# Side-chain swaps in a nanobody directed at a Hymenobacter BLUF domain protein

A helical histidine, able both to hydrogen-bond and to pack through its ring, sits at the centre of the site considered here. The target is a BLUF domain-containing protein from Hymenobacter, and the binder is a nanobody. All structures and effects described are model predictions, with no experimental test behind them.

Target sequence: MHHLIYLSQATRPLSAKALTCLLDQARLANERQHLTGALVYGDRRFIQLLEGEPAVLEQAYARIIRDPRHQHLSRVADYPITTRQFADWPLAFQALSPAQFTHLAGYLAPTKSKQHFPGYGSVASLFVEAMRALVQPPTGFTT

Starting nanobody, numbered sequentially along its chain: QVQLQESGGGLVQPGGSLRLSCAASGTISSLLLSGWYRQAPGKERELVASILGSGAARYAESVEGRFTISRDNVKNTLYLQMNSLKPEDTAMYYCRDEISDSWGQGTQVTVSS

Predicted starting complex, target first:
Amino acid sequence: MHHLIYLSQATRPLSAKALTCLLDQARLANERQHLTGALVYGDRRFIQLLEGEPAVLEQAYARIIRDPRHQHLSRVADYPITTRQFADWPLAFQALSPAQFTHLAGYLAPTKSKQHFPGYGSVASLFVEAMRALVQPPTGFTT
Amino acid sequence: QVQLQESGGGLVQPGGSLRLSCAASGTISSLLLSGWYRQAPGKERELVASILGSGAARYAESVEGRFTISRDNVKNTLYLQMNSLKPEDTAMYYCRDEISDSWGQGTQVTVSS
Repeated sequence: MHHLIYLSQATRPLSAKALTCLLDQARLANERQHLTGALVYGDRRFIQLLEGEPAVLEQAYARIIRDPRHQHLSRVADYPITTRQFADWPLAFQALSPAQFTHLAGYLAPTKSKQHFPGYGSVASLFVEAMRALVQPPTGFTT
Repeated sequence: QVQLQESGGGLVQPGGSLRLSCAASGTISSLLLSGWYRQAPGKERELVASILGSGAARYAESVEGRFTISRDNVKNTLYLQMNSLKPEDTAMYYCRDEISDSWGQGTQVTVSS
């Protein structure tokens, strides 16, 4: 089982209705393929993490790169995992402010501290922690 | 409904040190992804340091080795230790909780001889 992480840019600003439609379609497809994951959208950019079997992820990615709702896709991570981090969600979602998106995306950028990371998966684990914090608010939040 | 209050800013000479504090209040511990930002006159607000719930920290290149972010989970307080301060560190410093998308009011740091 793998994590697949990619970034992309929306081809145009998406309305709330367009986003809902995108999410409904993606969740249905993910349910059928036993994929789980999360998506964030902000500043006309997407970051998506998908979890599942490598062959299934490759099939999903091939369809995703052809989706006209985004462009300039960058596949930034693909690595083995033992435990799903978004197991309850075909696709968790959070709309982010520009500051939130830039902060999260920063965990995917190269740093001069690379010699302190034990390779590719270690950097991605910090990203996953940040993403989980943003898409799954703590229990007990009152509005 | 996280409220953030910064303190510890002031006027300091180059090479000096300051420690900023950010007290978070509310019904939820939401400092699981939080950080310090700064905004100098005429510039955009920039991330200075961030910290995860695990304690892992990241720094802007301009402050790495000089600044240290930390968090006290019992006091629900975020800290920024600033050493070897330079005139270019002069800015309004803001605490931010990324999860609630909340900002503090800011505390001024001025590095001048």

Initially, target His103 is surrounded by binder Leu33, Tyr37, Leu47 and Glu98. The binder's CDR2 loop meets target Tyr107, Leu126 and Glu129, while CDR3 reaches Ser97, Gln100 and Ala133. Every swap is in the binder, and each candidate is compared with the template, the best design up to that point.

## Arginine 96 to tyrosine, glutamate 98 to glutamine, isoleucine 99 to alanine

Our calculations indicate that these CDR3 swaps strongly disfavor complex formation. In the template, Glu98 hydrogen-bonds to target Gln100 and His103, Ile99 rests on Ala133, and Arg96 grazes the site. The candidate cannot be placed reliably. Altered charges and a smaller hydrophobic side chain may both contribute.

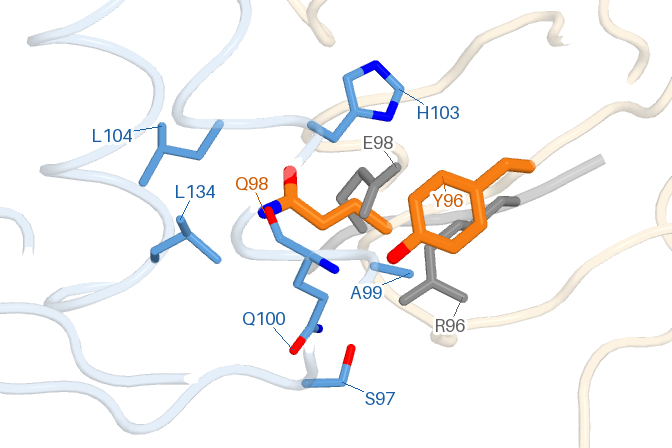
Glutamate 98 to glutamine and arginine 96 to tyrosine near target Ser97, Gln100 and His103, with old side chains gray, new ones orange and target residues blue. In every panel, a dashed line is a polar contact in that particular model; only those that persist from model to model count as bonds in the text.

## Leucine 33 to phenylalanine

The predicted effect of this CDR1 swap is favorable for binding. Like leucine, Phe33 lies against target His103, Tyr107, Ala130 and Leu134, and its larger ring probably fills this partly aromatic patch better. Elsewhere, binder Ser50 and Arg96 gain hydrogen bonds to target His103 and Ser97, respectively, and binder Ala56 meets target Tyr120. The candidate becomes the template.

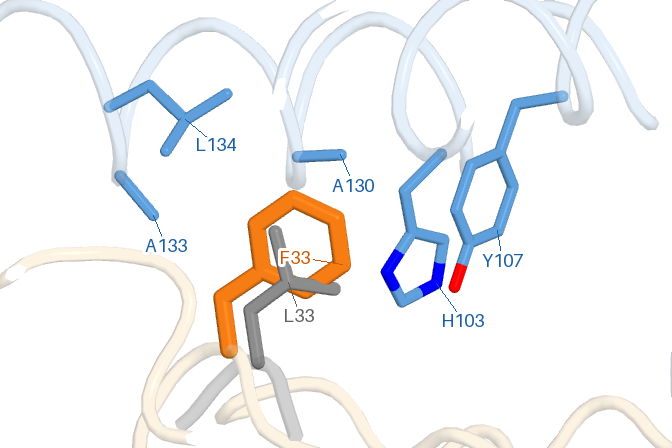
Leucine 33 to phenylalanine among target His103, Tyr107, Ala130 and Leu134.

## Isoleucine 28 to threonine, alanine 56 to glycine

If these swaps are introduced, binding is expected to stay about the same. Thr28 in CDR1 keeps isoleucine's contact with target Phe141, while Gly56 in CDR2 gives up target Tyr120 and only brushes Leu126. The alanine contact appears dispensable, although opposing effects could cancel. Neither swap is kept.

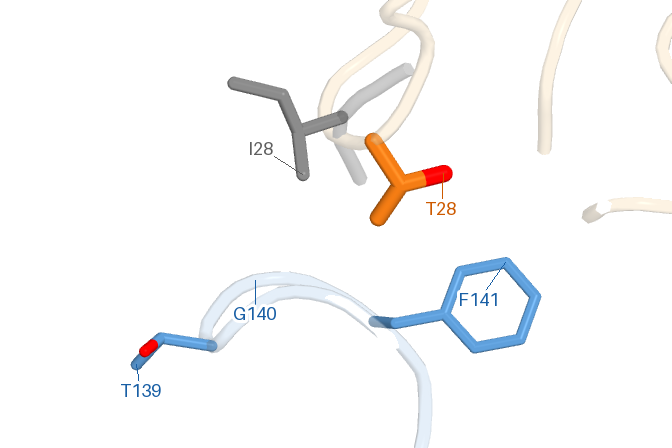
Isoleucine 28 to threonine beside target Thr139, Gly140 and Phe141.

## Serine 50 to threonine, arginine 58 to leucine, arginine 96 to isoleucine

Set against the template, this candidate is far inferior in predicted binding. Binder Ser50 ordinarily hydrogen-bonds to target His103 and Tyr107, Arg58 lies along target Gly106 and Tyr107, and Arg96 bonds to target Ser97. No dependable complex emerges after the swaps. Threonine keeps a hydroxyl, but its methyl may crowd the rings, and losing both arginines could also matter.

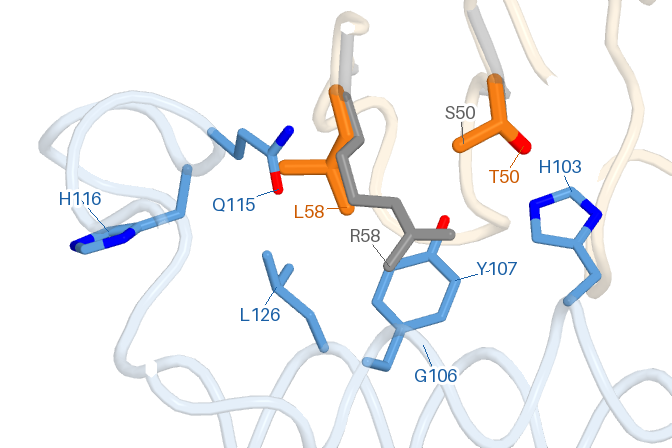
Arginine 58 to leucine and serine 50 to threonine, laid onto the template's pose near target His103, Gly106 and Tyr107.

## Isoleucine 28 to tryptophan

Our calculations indicate that tryptophan here is neutral toward complex formation. It keeps the contact with target Phe141 and adds Gly140. These residues lie near the end of the target chain, where extra packing may be worth little. The template is unchanged.

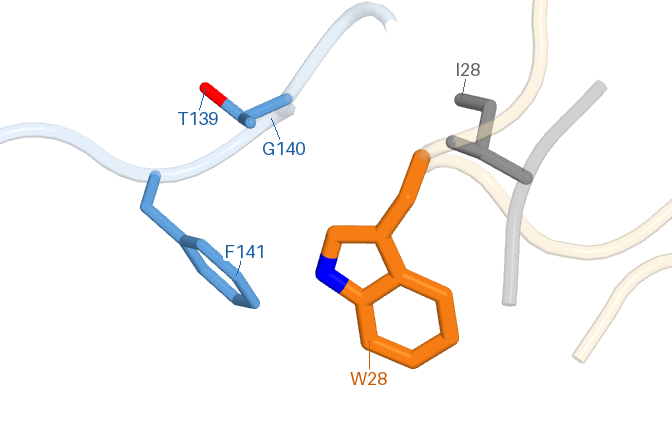
Isoleucine 28 to tryptophan beside target Gly140 and Phe141.

## Serine 54 to asparagine

The computed effect of this CDR2 swap is strongly unfavorable for binding. Ser54 touches target Tyr120 and hydrogen-bonds to Glu129 through both backbone and side chain. With asparagine, the binder's position becomes uncertain. An amide can also donate hydrogen bonds, so the difficulty is probably its greater length and different geometry.

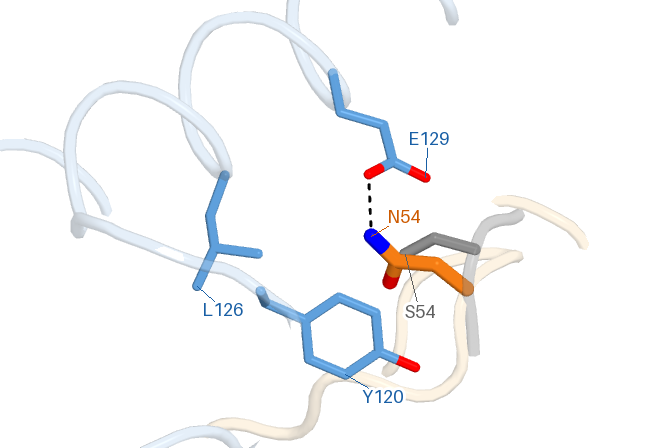
Serine 54 to asparagine near target Tyr120, Leu126 and Glu129.

## Isoleucine 28 to threonine, serine 30 to arginine, alanine 57 to threonine

If these swaps are made together, binding is predicted to improve. Thr28 loses the contact with target Phe141, and position 30 has no stable partner before or after. Whereas Ala57 only skims target Phe117, Thr57 forms a backbone-to-backbone hydrogen bond with His116. Binder Phe33 also reaches target Ala133, and binder Ala56 shifts from target Tyr120 to Leu126.

Threonine's preference for an extended backbone might support the new bond, but its contribution is not isolated. All three swaps enter the template.

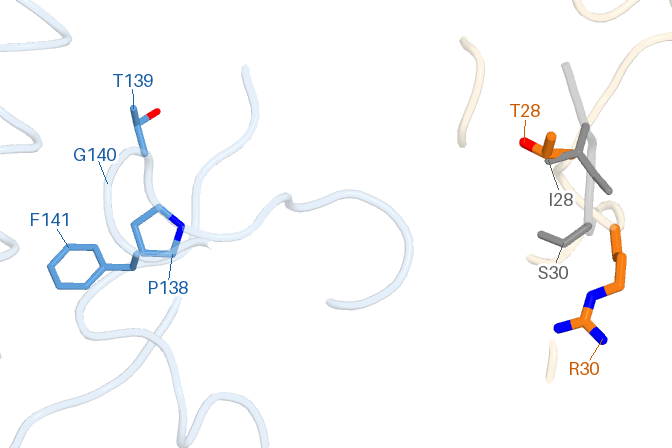
Isoleucine 28 to threonine and serine 30 to arginine, with target Pro138 through Phe141.

## Phenylalanine 33 to glutamine, serine 54 to tyrosine, alanine 56 to asparagine

Compared with the template, this candidate has far inferior modelled binding. The replaced residues serve the target's His103 and Tyr107 patch, Glu129 and Leu126, respectively, and their successors have no trustworthy placement. Plausibly, polar amides suit the hydrophobic surfaces poorly, and tyrosine is too long to reproduce serine's bonding.

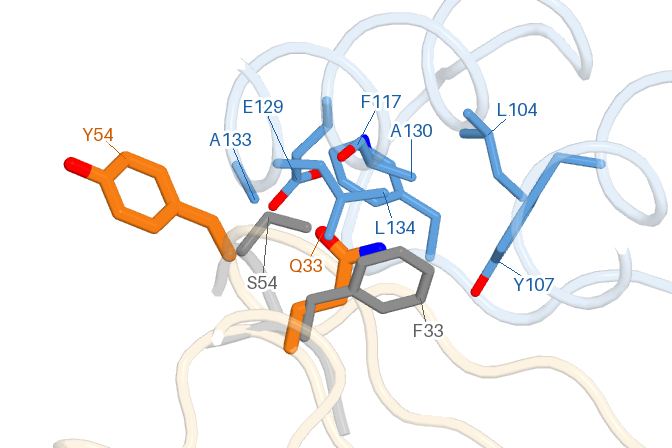
Phenylalanine 33 to glutamine and serine 54 to tyrosine, overlaid on the template's pose near target Tyr107, Glu129 and Leu134.

## Serine 50 to leucine

Our calculations indicate that leucine at this CDR2 position strongly disfavors complex formation. The swap removes the hydroxyl that bonds to target His103 and Tyr107, and no convincing arrangement remains. This single change suggests that the space beside the rings needs a small polar group, although it does not separate size from polarity.

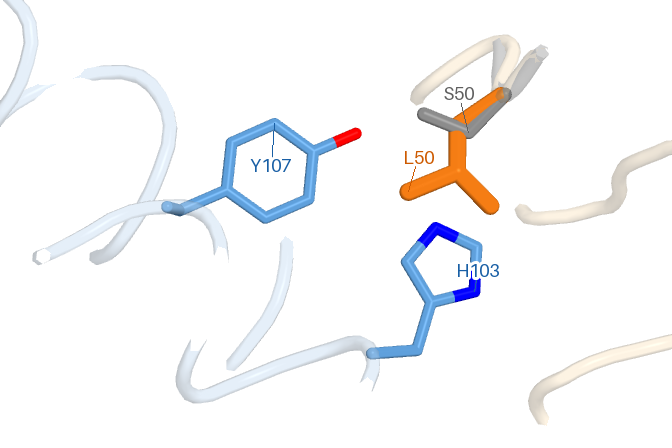
Serine 50 to leucine, superimposed on the template's pose beside target His103 and Tyr107.

## Tyrosine 59 to threonine

The predicted effect of this CDR2 swap is neutral for binding. Tyr59 only grazes target Ser113 and His116, and threonine makes no lasting contact, consistent with a peripheral position. Binder Ile99 gains target Pro138, while binder Ala56 loses target Leu126. The template retains tyrosine.

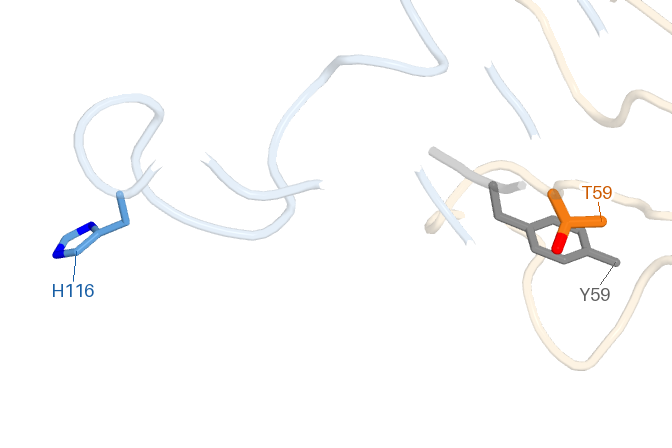
Tyrosine 59 to threonine near target His116.

## Leucine 52 to lysine

If lysine is introduced here in CDR2, binding is expected to weaken sharply. Leu52 nestles among target Tyr107, Leu126, Glu129 and Ala130, whereas the candidate has no well-defined binding mode. Although a glutamate is nearby, burying a charge against this largely nonpolar surface probably costs more than a salt bridge could return.

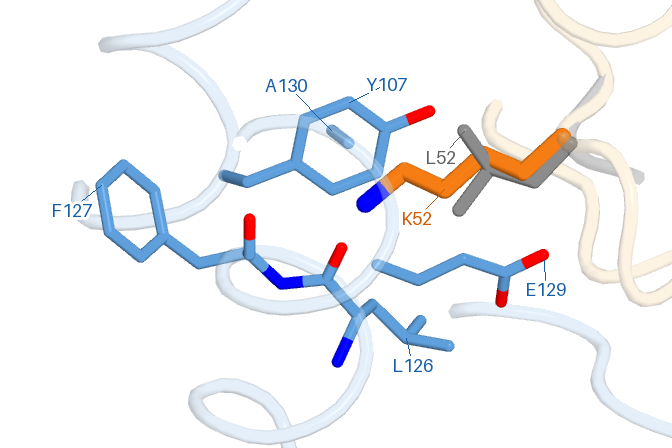
Leucine 52 to lysine, laid onto the template's pose among target Tyr107, Leu126, Glu129 and Ala130.

## Serine 34 to lysine, isoleucine 99 to methionine

Against the template, this pair proves far inferior in computed binding. Ser34 in CDR1 lightly touches target His103, and Ile99 in CDR3 covers target Ala133. The new contacts cannot be assigned with confidence. A long, charged lysine may not fit near the histidine, or flexible methionine may pack less well than isoleucine.

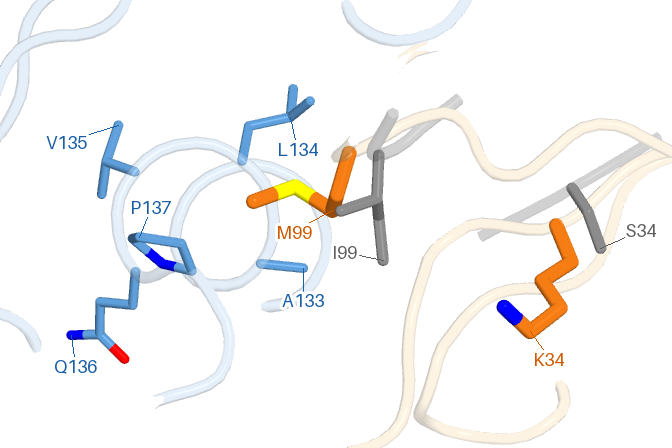
Isoleucine 99 to methionine and serine 34 to lysine, with target Ala133 through Pro137.

## Glycine 53 to glutamate, serine 54 to threonine, aspartate 101 to leucine

Our calculations indicate that this combination strongly disfavors complex formation. Binder Gly53 and Ser54 normally hold target Glu129, while binder Asp101 bonds to target Ser97 and leans on Gln100. The candidate yields no reliable complex. Repulsion between glutamates, a distorted CDR2 turn and the loss of aspartate's bond are all possible causes.

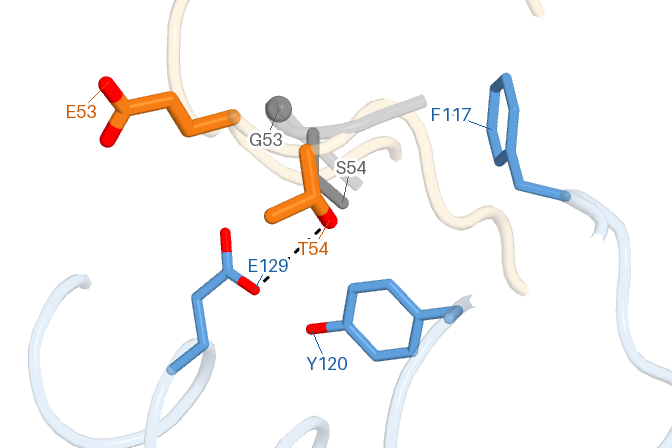
Serine 54 to threonine and glycine 53 to glutamate near target Phe117, Tyr120 and Glu129.

## Alanine 56 to glycine, arginine 96 to serine

The modelled effect of this pair is favorable for binding. Gly56 merely brushes target Tyr107 and Leu126, where alanine packs against Leu126, and Ser96 lacks arginine's bond to target Ser97. These losses do not explain the improvement. However, binder Ser50 now packs against target Tyr107, and binder framework Trp103 against target Ala99, so smaller residues may let other parts settle closer. Both swaps join the template, with neither credited alone.

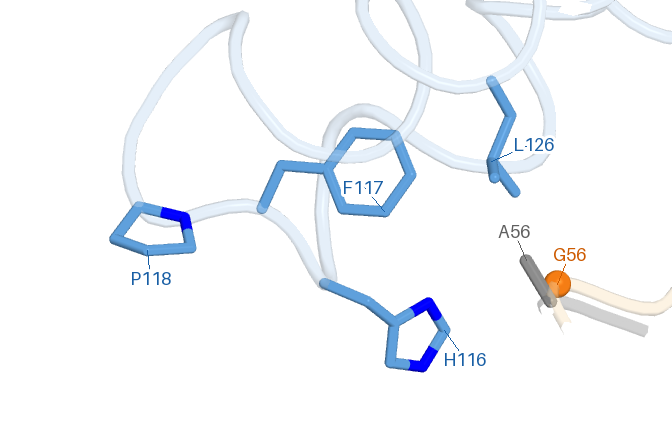
Alanine 56 to glycine near target His116, Phe117 and Leu126.

## Serine 54 to asparagine in the updated template

If asparagine is introduced in this background, binding is again predicted to weaken greatly. Here Ser54 bonds to target Glu129 without packing against Tyr120, yet its replacement still leaves the complex unresolved. The repeat points to the fit around Glu129 as the likelier constraint.

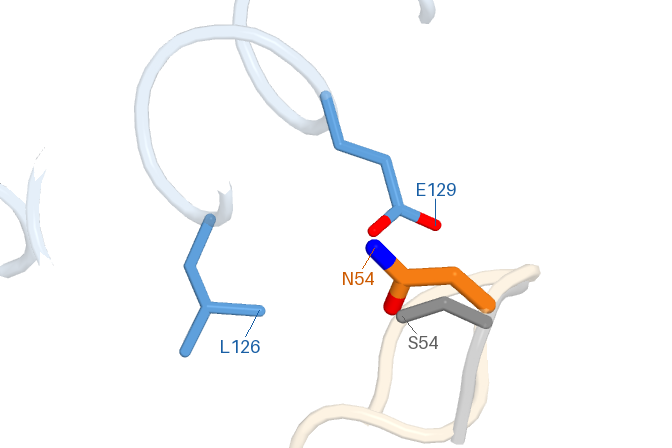
Serine 54 to asparagine, overlaid on the template's pose near target Leu126 and Glu129.

## Phenylalanine 33 to leucine, arginine 58 to leucine

Set beside the template, this candidate is far inferior in predicted binding. Leu33 keeps target His103, Ala130 and Leu134 but loses Tyr107, while Leu58 preserves arginine's contacts with target Gly106 and Tyr107. A new bond from binder Tyr37 to the backbone of target Ala99, and packing of binder Ile99 against target Leu134, do not compensate. The earlier gain from phenylalanine suggests that its removal contributes, though position 58 may share responsibility.

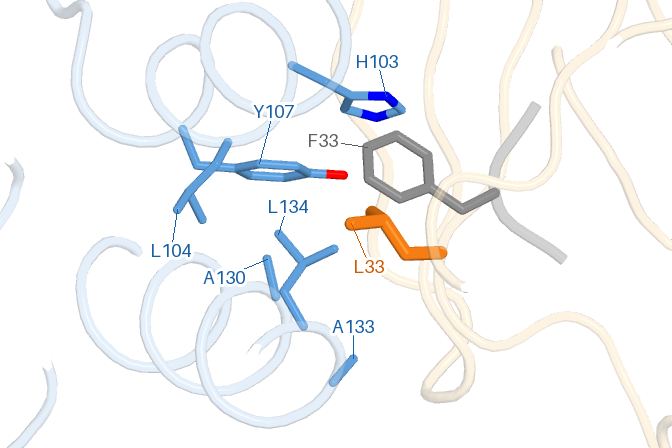
Phenylalanine 33 to leucine among target His103, Tyr107, Ala130 and Leu134.

## Serine 50 to methionine, glycine 53 to leucine

Our calculations indicate that these CDR2 swaps strongly disfavor complex formation. Methionine lacks the hydroxyl that Ser50 offers target His103 and Tyr107, and leucine may strain the turn where the Gly53 backbone bonds to target Glu129. With no credible structure for the candidate, either explanation remains an inference.

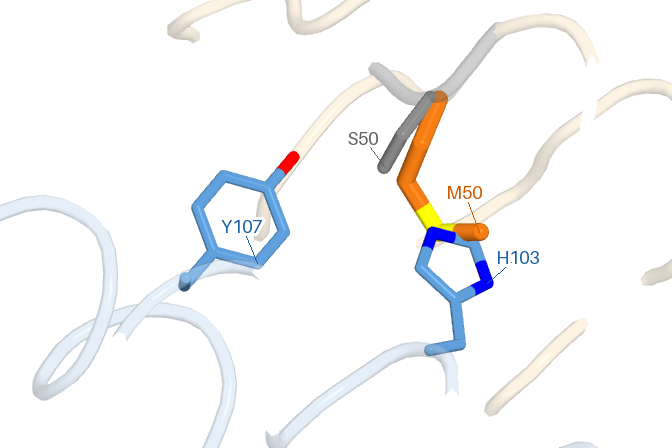
Serine 50 to methionine, superimposed on the template's pose beside target His103 and Tyr107.

## The resulting design and what the target favors

The best design carries isoleucine 28 to threonine, serine 30 to arginine, leucine 33 to phenylalanine, alanine 56 to glycine, alanine 57 to threonine and arginine 96 to serine. Its predicted binding is far better than that of the starting nanobody, and its interface is modelled with confidence.

Final sequence: QVQLQESGGGLVQPGGSLRLSCAASGTTSRLLFSGWYRQAPGKERELVASILGSGGTRYAESVEGRFTISRDNVKNTLYLQMNSLKPEDTAMYYCSDEISDSWGQGTQVTVSS

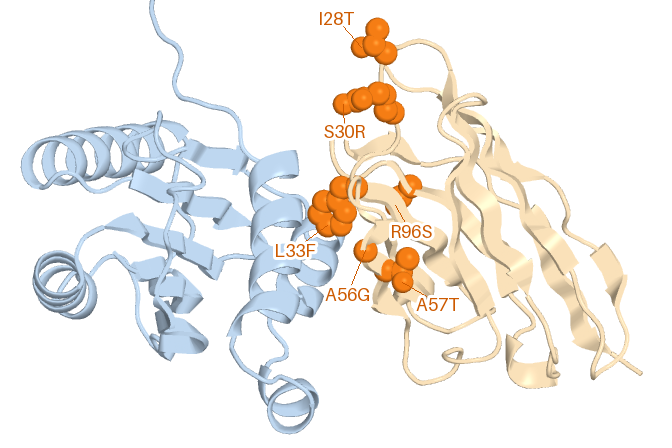
The whole final complex, with the target pale blue, the binder pale orange and side chains that differ from the start as orange spheres.

The predictions favor a binder that encloses target His103 and Tyr107 with hydrophobic packing and closely fitted hydrogen bonds. On the binder, this means an aromatic ring at position 33, nonpolar leucine at 52 and serine's small hydroxyl at 50. Binder Tyr37, Leu47 and Glu98 complete the histidine's surroundings, and the compact Gly53 and Ser54 turn holds target Glu129. Binder Arg58, Ile99, Asp101 and Trp103 extend the interface, although their individual requirements are not established.

Binder positions 28 and 59 appear tolerant, and small residues at 56 and 96 are favored as a pair. The predictions argue against added bulk at 50 or 54 and a positive charge at 52. On evidence from combined swaps only, they also discourage enlarging Gly53 or placing a polar side chain at 33.